# Antibody Fv designs against a bacterial GIY-YIG domain-containing protein

Target (residues cited without a prefix): MRCFLYILKSLKDQEYYIGIAEDVEKRLKQHNAGKTFSTRSRRPFLLIYEEEHPTREAARKREMFLKSYAGVKEKRKIVNRIKNIGL

Starting Fv (heavy chain H: and light chain L:, each numbered sequentially): VH: EVQLVESGGGLVQPGGSLRLSCAASGFSLSTYPMHWVRQAPGKGLEWVASIIPQLGKTYYADSVKGRFTISADTSKNTAYLQMNSLRAEDTAVYYCARYSLSAEELGSLAYWGQGTLVTVSS VL: DIQMTQSPSSLSASVGDRVTITCRASQSISDYLAWYQQKPGKAPKLLIYSASYLASGVPSRFSGSRSGTDFTLTISSLQPEDFATYYCQQNYNFRWTFGQGTKVEIK

Every structure and every effect on binding described here comes from a computational model's assessment of the interface, and none has been measured.

## 1. H:Y32N/L:Y32W

The double mutation H:Y32N/L:Y32W is predicted to be damaging relative to the starting design, which serves as the parent. In CDR-H1, H:Tyr32 lies against Glu25, Leu47 and Glu50 and hydrogen bonds to Glu50. The shorter asparagine makes no lasting contact, and neighboring H:Thr31 also loses its hold on Glu25 and Leu47. In CDR-L1, L:Trp32 rests against Arg81 as the tyrosine did. The lost contacts point to the heavy-chain mutation, although this design cannot separate the two.

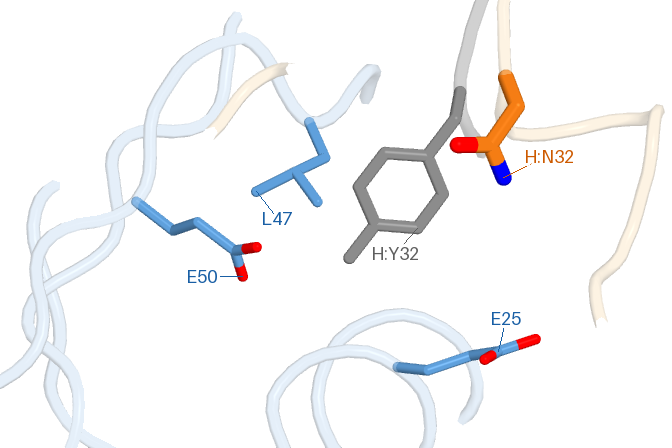
H:Y32N near Glu25, Leu47 and Glu50, with the old side chain in gray, the new one in orange and target residues in blue. Only one of the repeated predictions is pictured each time, with dashes for its possible hydrogen bonds; only those that persist from model to model count as bonds in the text.

## 2. H:G107F/L:Y32R

With H:G107F/L:Y32R, the Fv is less likely to bind than the parent, by the model. H:Gly107 in CDR-H3 only grazes Ile85, whereas phenylalanine reaches Arg81, Ile82 and Ile85 on the target's C-terminal helix. L:Arg32 stays against Arg81 but brings a second positive charge close to it. Elsewhere, L:Ser50 gains a hydrogen bond to Arg81, while H:Tyr59 leaves Gly86 and H:Leu101 leaves Tyr49. Charge repulsion may outweigh the added packing, or the bulky ring may itself be a poor fit.

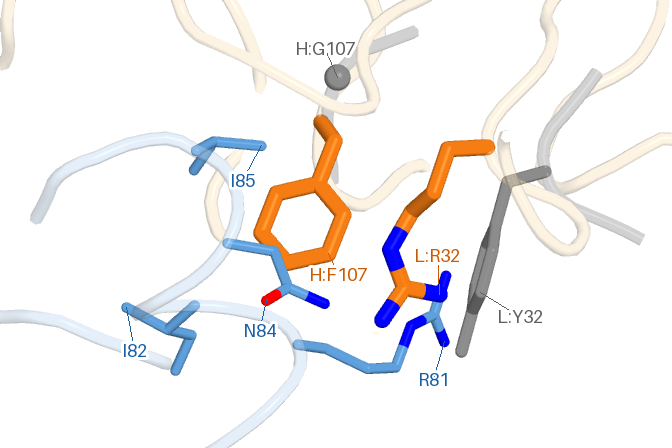
H:G107F/L:Y32R with Arg81, Ile82, Asn84 and Ile85.

## 3. L:Y32F/L:F94I

The pair L:Y32F/L:F94I is predicted to be tolerated, with no clear gain, and the parent is retained. L:Phe32 preserves the ring's contact with Arg81. In CDR-L3, L:Ile94 still touches Ile85 but lacks the backbone hydrogen bond that L:Phe94 makes with Asn84. The contacts of H:Tyr59 with Gly86 and of H:Leu101 with Tyr49 also disappear. These interactions, and the L:Tyr32 hydroxyl, therefore seem dispensable in this background.

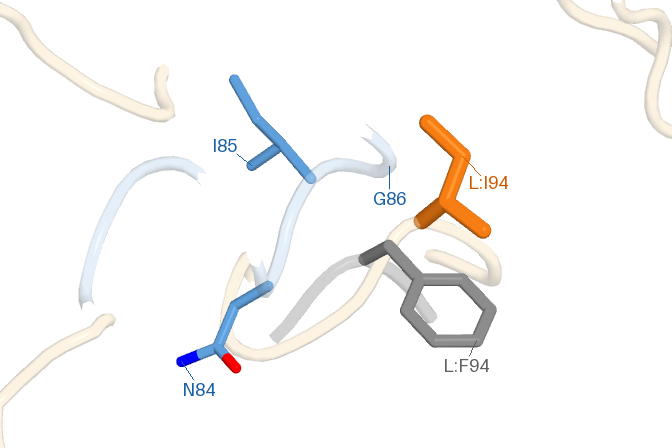
L:F94I beside Asn84, Ile85 and Gly86.

## 4. H:P53I

H:P53I is predicted to be advantageous, and this design becomes the parent. Neither proline nor isoleucine at this CDR-H2 position touches the target consistently. Nearby H:Leu55 gains contact with Leu87, while H:Tyr59 no longer packs against Gly86, nor H:Leu101 against Glu50. Removing proline's backbone constraint may let the loop settle differently, but the contacts offer no clear explanation.

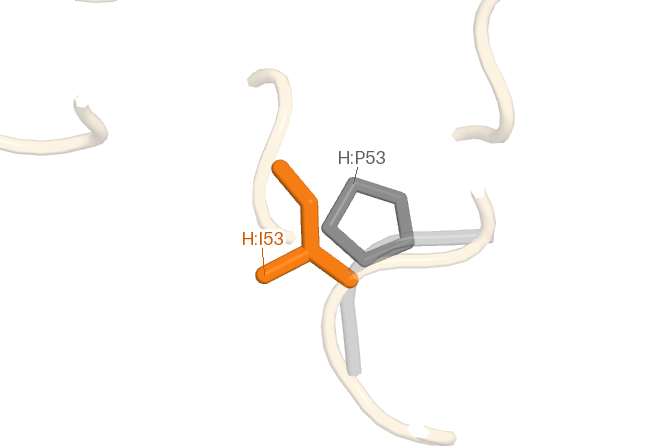
H:P53I, with no target residue close enough to be drawn.

## 5. H:Y32P/L:Y32K

By the model, a design carrying H:Y32P/L:Y32K is far less likely to bind than the parent. The tyrosines it replaces contact separate patches, H:Tyr32 at Glu25, Leu47 and Glu50, and L:Tyr32 at Arg81. No reliable bound arrangement emerges for the mutant, so its contacts cannot be described. Proline removes the ring and hydroxyl and may distort CDR-H1, while lysine would place a positive charge beside Arg81. Either or both could be responsible.

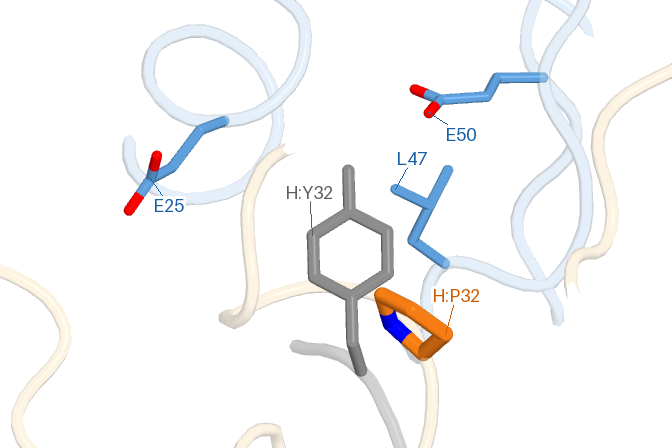
H:Y32P with Glu25, Leu47 and Glu50.

## 6. H:S28R

The single mutation H:S28R is predicted to be damaging. H:Ser28 in CDR-H1 hydrogen bonds to Glu25 through its backbone. Arginine keeps that bond and also lies against Glu25, but forms no salt bridge despite the opposite charges. The only contact lost is the distant backbone bond between L:Phe94 and Asn84, which design 3 gives up without evident cost. The contacts thus leave the decline unexplained.

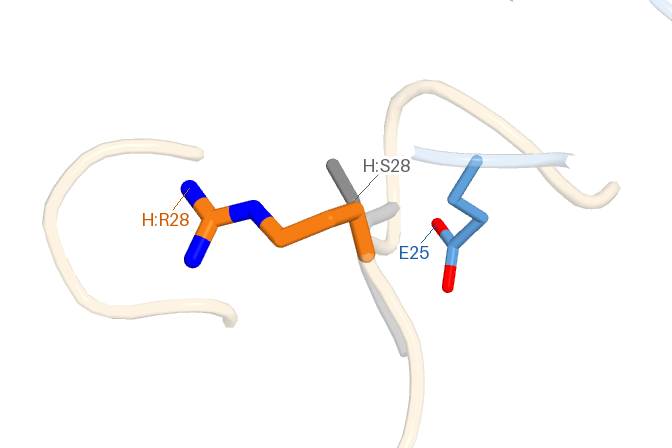
H:S28R next to Glu25.

## 7. H:Y99Q

Introducing H:Y99Q makes the Fv more likely to bind, by the model, and the mutation joins H:P53I in the parent. H:Tyr99, at the base of CDR-H3, presses against Ile85 and hydrogen bonds to its backbone. Glutamine merely brushes Ile85, and H:Leu55 loses its contact with Leu87. Lost contacts do not account for a gain. One possibility is that the slimmer, more flexible side chain leaves more room for the target's C-terminal end.

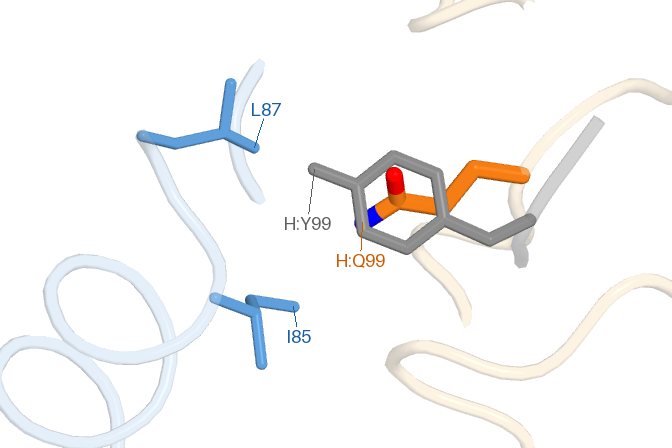
H:Y99Q near Ile85 and Leu87.

## 8. H:L101R/L:Y32F

Together, H:L101R/L:Y32F are predicted to be severely damaging. H:Leu101 in CDR-H3 sits on Leu47 and Ile48 of a target strand and pairs its backbone with that of Glu50. Arginine retains Ile48 and hydrogen bonds to the Leu47 backbone, but loses both the packing against Leu47 and the pairing with Glu50. H:Ala103 also loses its backbone bond to Glu50, and H:Tyr32 separates from Leu47.

L:Phe32 still rests on Arg81, as in the tolerated design 3. The likelier cause is therefore the arginine, whose long, charged side chain suits a hydrophobic patch poorly and appears to disturb the pairing of CDR-H3 with the strand.

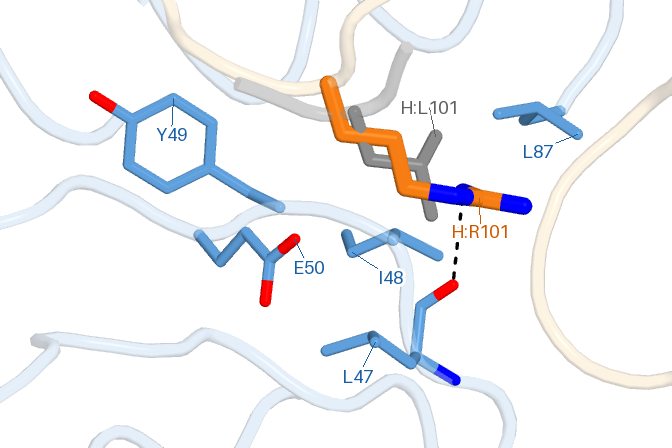
H:L101R with Leu47, Ile48, Tyr49, Glu50 and Leu87.

## 9. H:Y32V

The H:Y32V design is much less likely to bind than the parent, by the model. Valine makes none of tyrosine's contacts with Glu25, Leu47 or Glu50, and H:Ser28 and H:Thr31 both let go of Glu25. New contacts from H:Leu55 to Leu87 and from H:Tyr59 to the Gly86 backbone do not compensate. With no accompanying mutation, this design isolates the importance of H:Tyr32, which seems to hold the rest of CDR-H1 against the target.

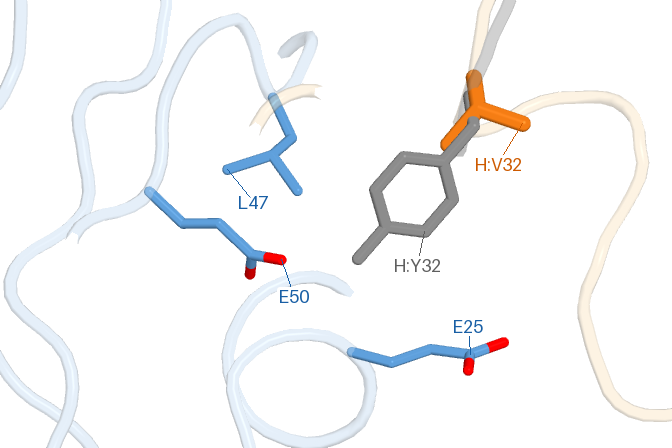
H:Y32V with Glu25, Leu47 and Glu50.

## 10. H:L101M

H:L101M is predicted to be strongly damaging. Methionine keeps leucine's contact with Ile48 and its backbone bond to Glu50, but touches Leu87 in place of Leu47. Hydrophobic character and backbone pairing are evidently not enough. Methionine and arginine both fail to pack against Leu47, which suggests that leucine's compact, branched shape matters here.

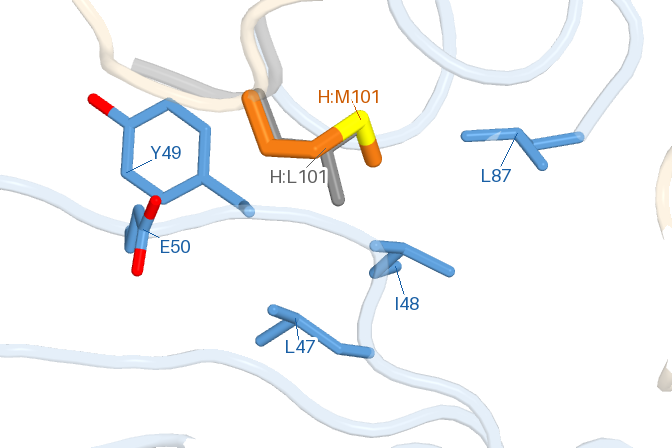
H:L101M with Leu47, Ile48, Tyr49, Glu50 and Leu87.

## 11. H:Y32G

For H:Y32G, the model finds binding far less likely than for the parent. Glycine has no side chain to replace tyrosine's packing on Glu25, Leu47 and Glu50 or its hydrogen bond to Glu50. H:Thr31 loses its bond to Glu25 and its contact with Leu47, and L:Phe94 leaves Gly86, although H:Leu55 regains Leu87. As with asparagine and valine, a small residue here appears to loosen its CDR-H1 neighbors too.

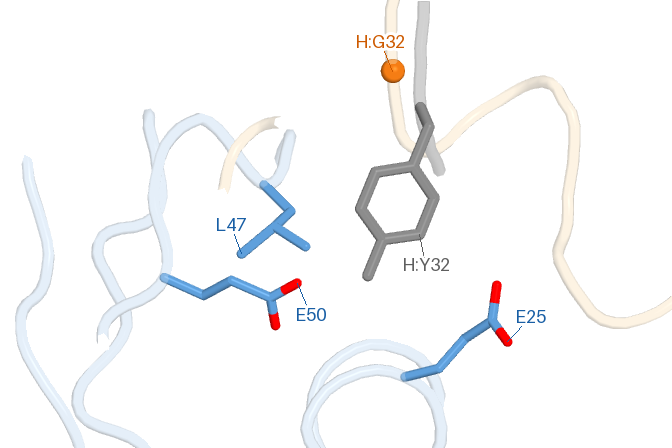
H:Y32G with Glu25, Leu47 and Glu50.

## 12. H:F27E

The mutation H:F27E is predicted to be highly damaging. H:Phe27 makes only marginal contact with Glu25, but glutamate puts a like charge near that residue. H:Thr31 comes away from Leu47, H:Tyr32 from Glu25 and L:Phe94 from Gly86, while H:Tyr59 gains a bond to the Gly86 backbone. Repulsion is one plausible cause. Phenylalanine at this position also commonly supports the fold of CDR-H1, so its removal may misplace the residues that do touch the target.

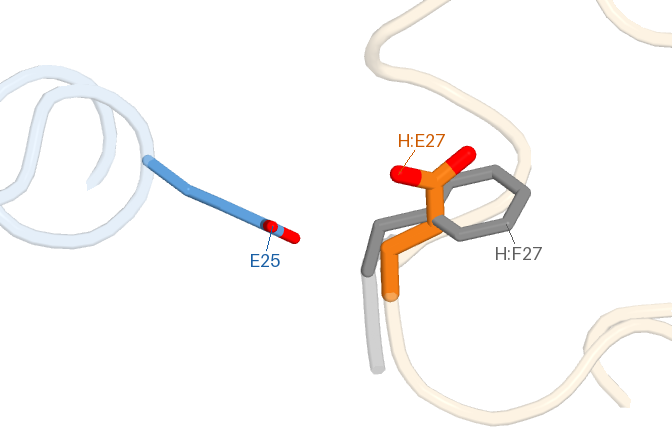
H:F27E next to Glu25.

## 13. H:Q54M/L:Y92L

The combination H:Q54M/L:Y92L is predicted to be advantageous, and both mutations pass into the parent. In CDR-H2, methionine lies against Leu46 as glutamine did, but offers a more nonpolar surface to that hydrophobic residue. In CDR-L3, L:Leu92 packs against Asn84, replacing a backbone hydrogen bond made by L:Tyr92.

The contacts along the C-terminal helix also rearrange. H:Leu106 and L:Asn91 give up their hydrogen bonds to Arg81, which now forms a salt bridge with L:Asp31. L:Tyr32 gains a hydrogen bond to Asn84, and H:Leu106 reaches Ile82. The gain could arise at Leu46, at the helix or at both, and cannot be assigned to either mutation alone.

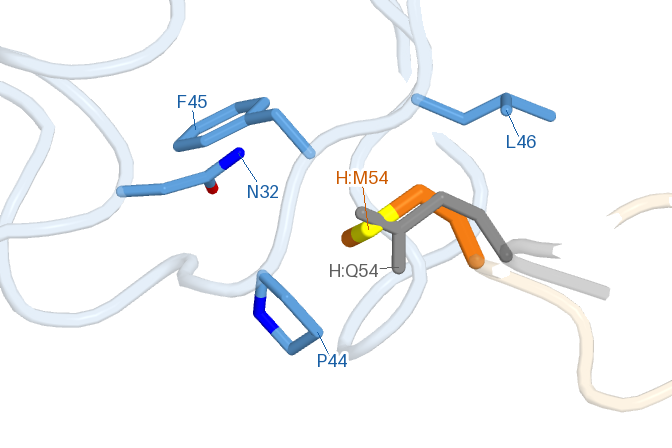
H:Q54M with target residues Asn32, Pro44, Phe45 and Leu46.

## 14. L:D31W

L:D31W leaves the Fv less likely to bind, by the model. The salt bridge between L:Asp31 in CDR-L1 and Arg81 is lost, and tryptophan finds no stable contact in return. Because the other contacts are unchanged, the result suggests that the charge pair contributes directly.

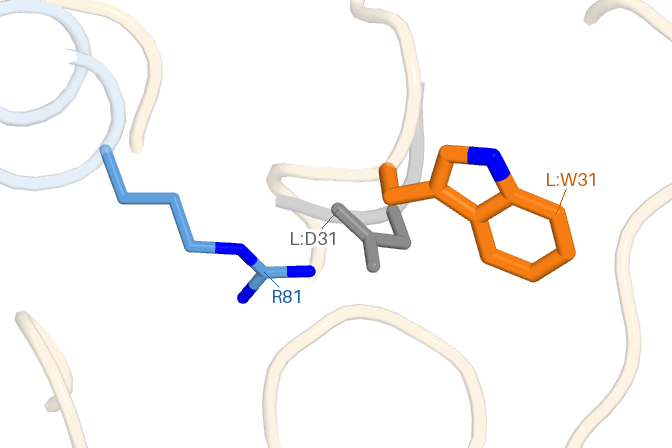
L:D31W near Arg81.

## 15. H:Y32W

Tryptophan in CDR-H1, H:Y32W, is predicted to be very damaging. The larger ring still touches Leu47, but loses tyrosine's packing against Glu25 and Glu50 and its hydrogen bond to Glu50. An aromatic ring alone is thus insufficient. Taken with the smaller replacements, this suggests that the site needs tyrosine's particular shape together with a hydroxyl placed to meet Glu50.

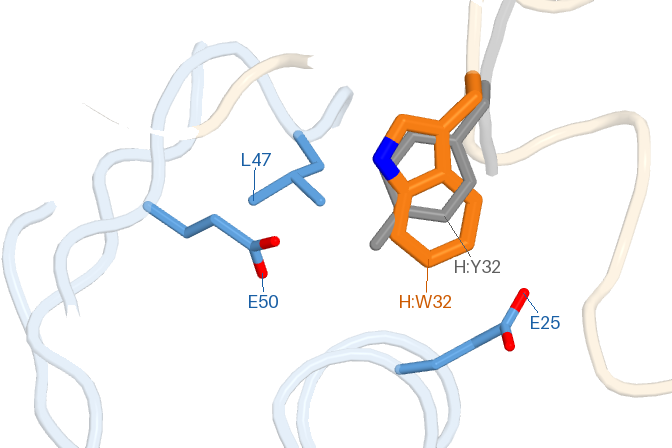
H:Y32W with Glu25, Leu47 and Glu50.

## Final design and target preferences

The best design overall is design 13, which carries H:P53I/H:Q54M/H:Y99Q/L:Y92L. By the model, it is far more likely to bind than the starting Fv, and its interface is predicted with confidence.

Final Fv: VH: EVQLVESGGGLVQPGGSLRLSCAASGFSLSTYPMHWVRQAPGKGLEWVASIIIMLGKTYYADSVKGRFTISADTSKNTAYLQMNSLRAEDTAVYYCARQSLSAEELGSLAYWGQGTLVTVSS VL: DIQMTQSPSSLSASVGDRVTITCRASQSISDYLAWYQQKPGKAPKLLIYSASYLASGVPSRFSGSRSGTDFTLTISSLQPEDFATYYCQQNLNFRWTFGQGTKVEIK

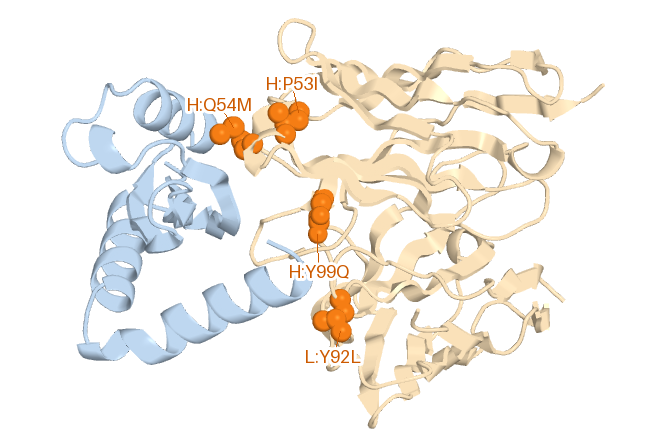
The final complex, with the target in pale blue, the Fv in pale orange and side chains that differ from the start as orange spheres.

The predictions favor a heavy chain that closely fits the strand from Leu46 to Glu51 and the nearby Glu25. H:Tyr32 spans Glu25, Leu47 and Glu50, accompanied by hydrogen bonds from H:Ser28 and H:Thr31 to Glu25. H:Leu101 covers Leu47 and Ile48, and both it and H:Ala103 pair with the Glu50 backbone. Every design that replaces H:Tyr32 or H:Leu101 fares worse, even when the new residue is chemically similar. Nonpolar H:Met54 and H:Leu55 cover Leu46.

At the C-terminal helix, the predictions favor an acidic partner for Arg81, supplied by L:Asp31. The best design also keeps the aromatic L:Tyr32 against Arg81, L:Leu92 against Asn84 and the hydrophobic H:Leu106 against Ile82 and Ile85. H:Ile53 and H:Gln99 are preferred to the original residues despite making little or no direct contact.

The changes to avoid are an acidic replacement for H:Phe27 near Glu25, arginine at H:28, loss of the salt bridge to Arg81 and, probably, a basic residue at L:32 beside that arginine. Additional contacts alone are a poor guide to predicted binding at this target.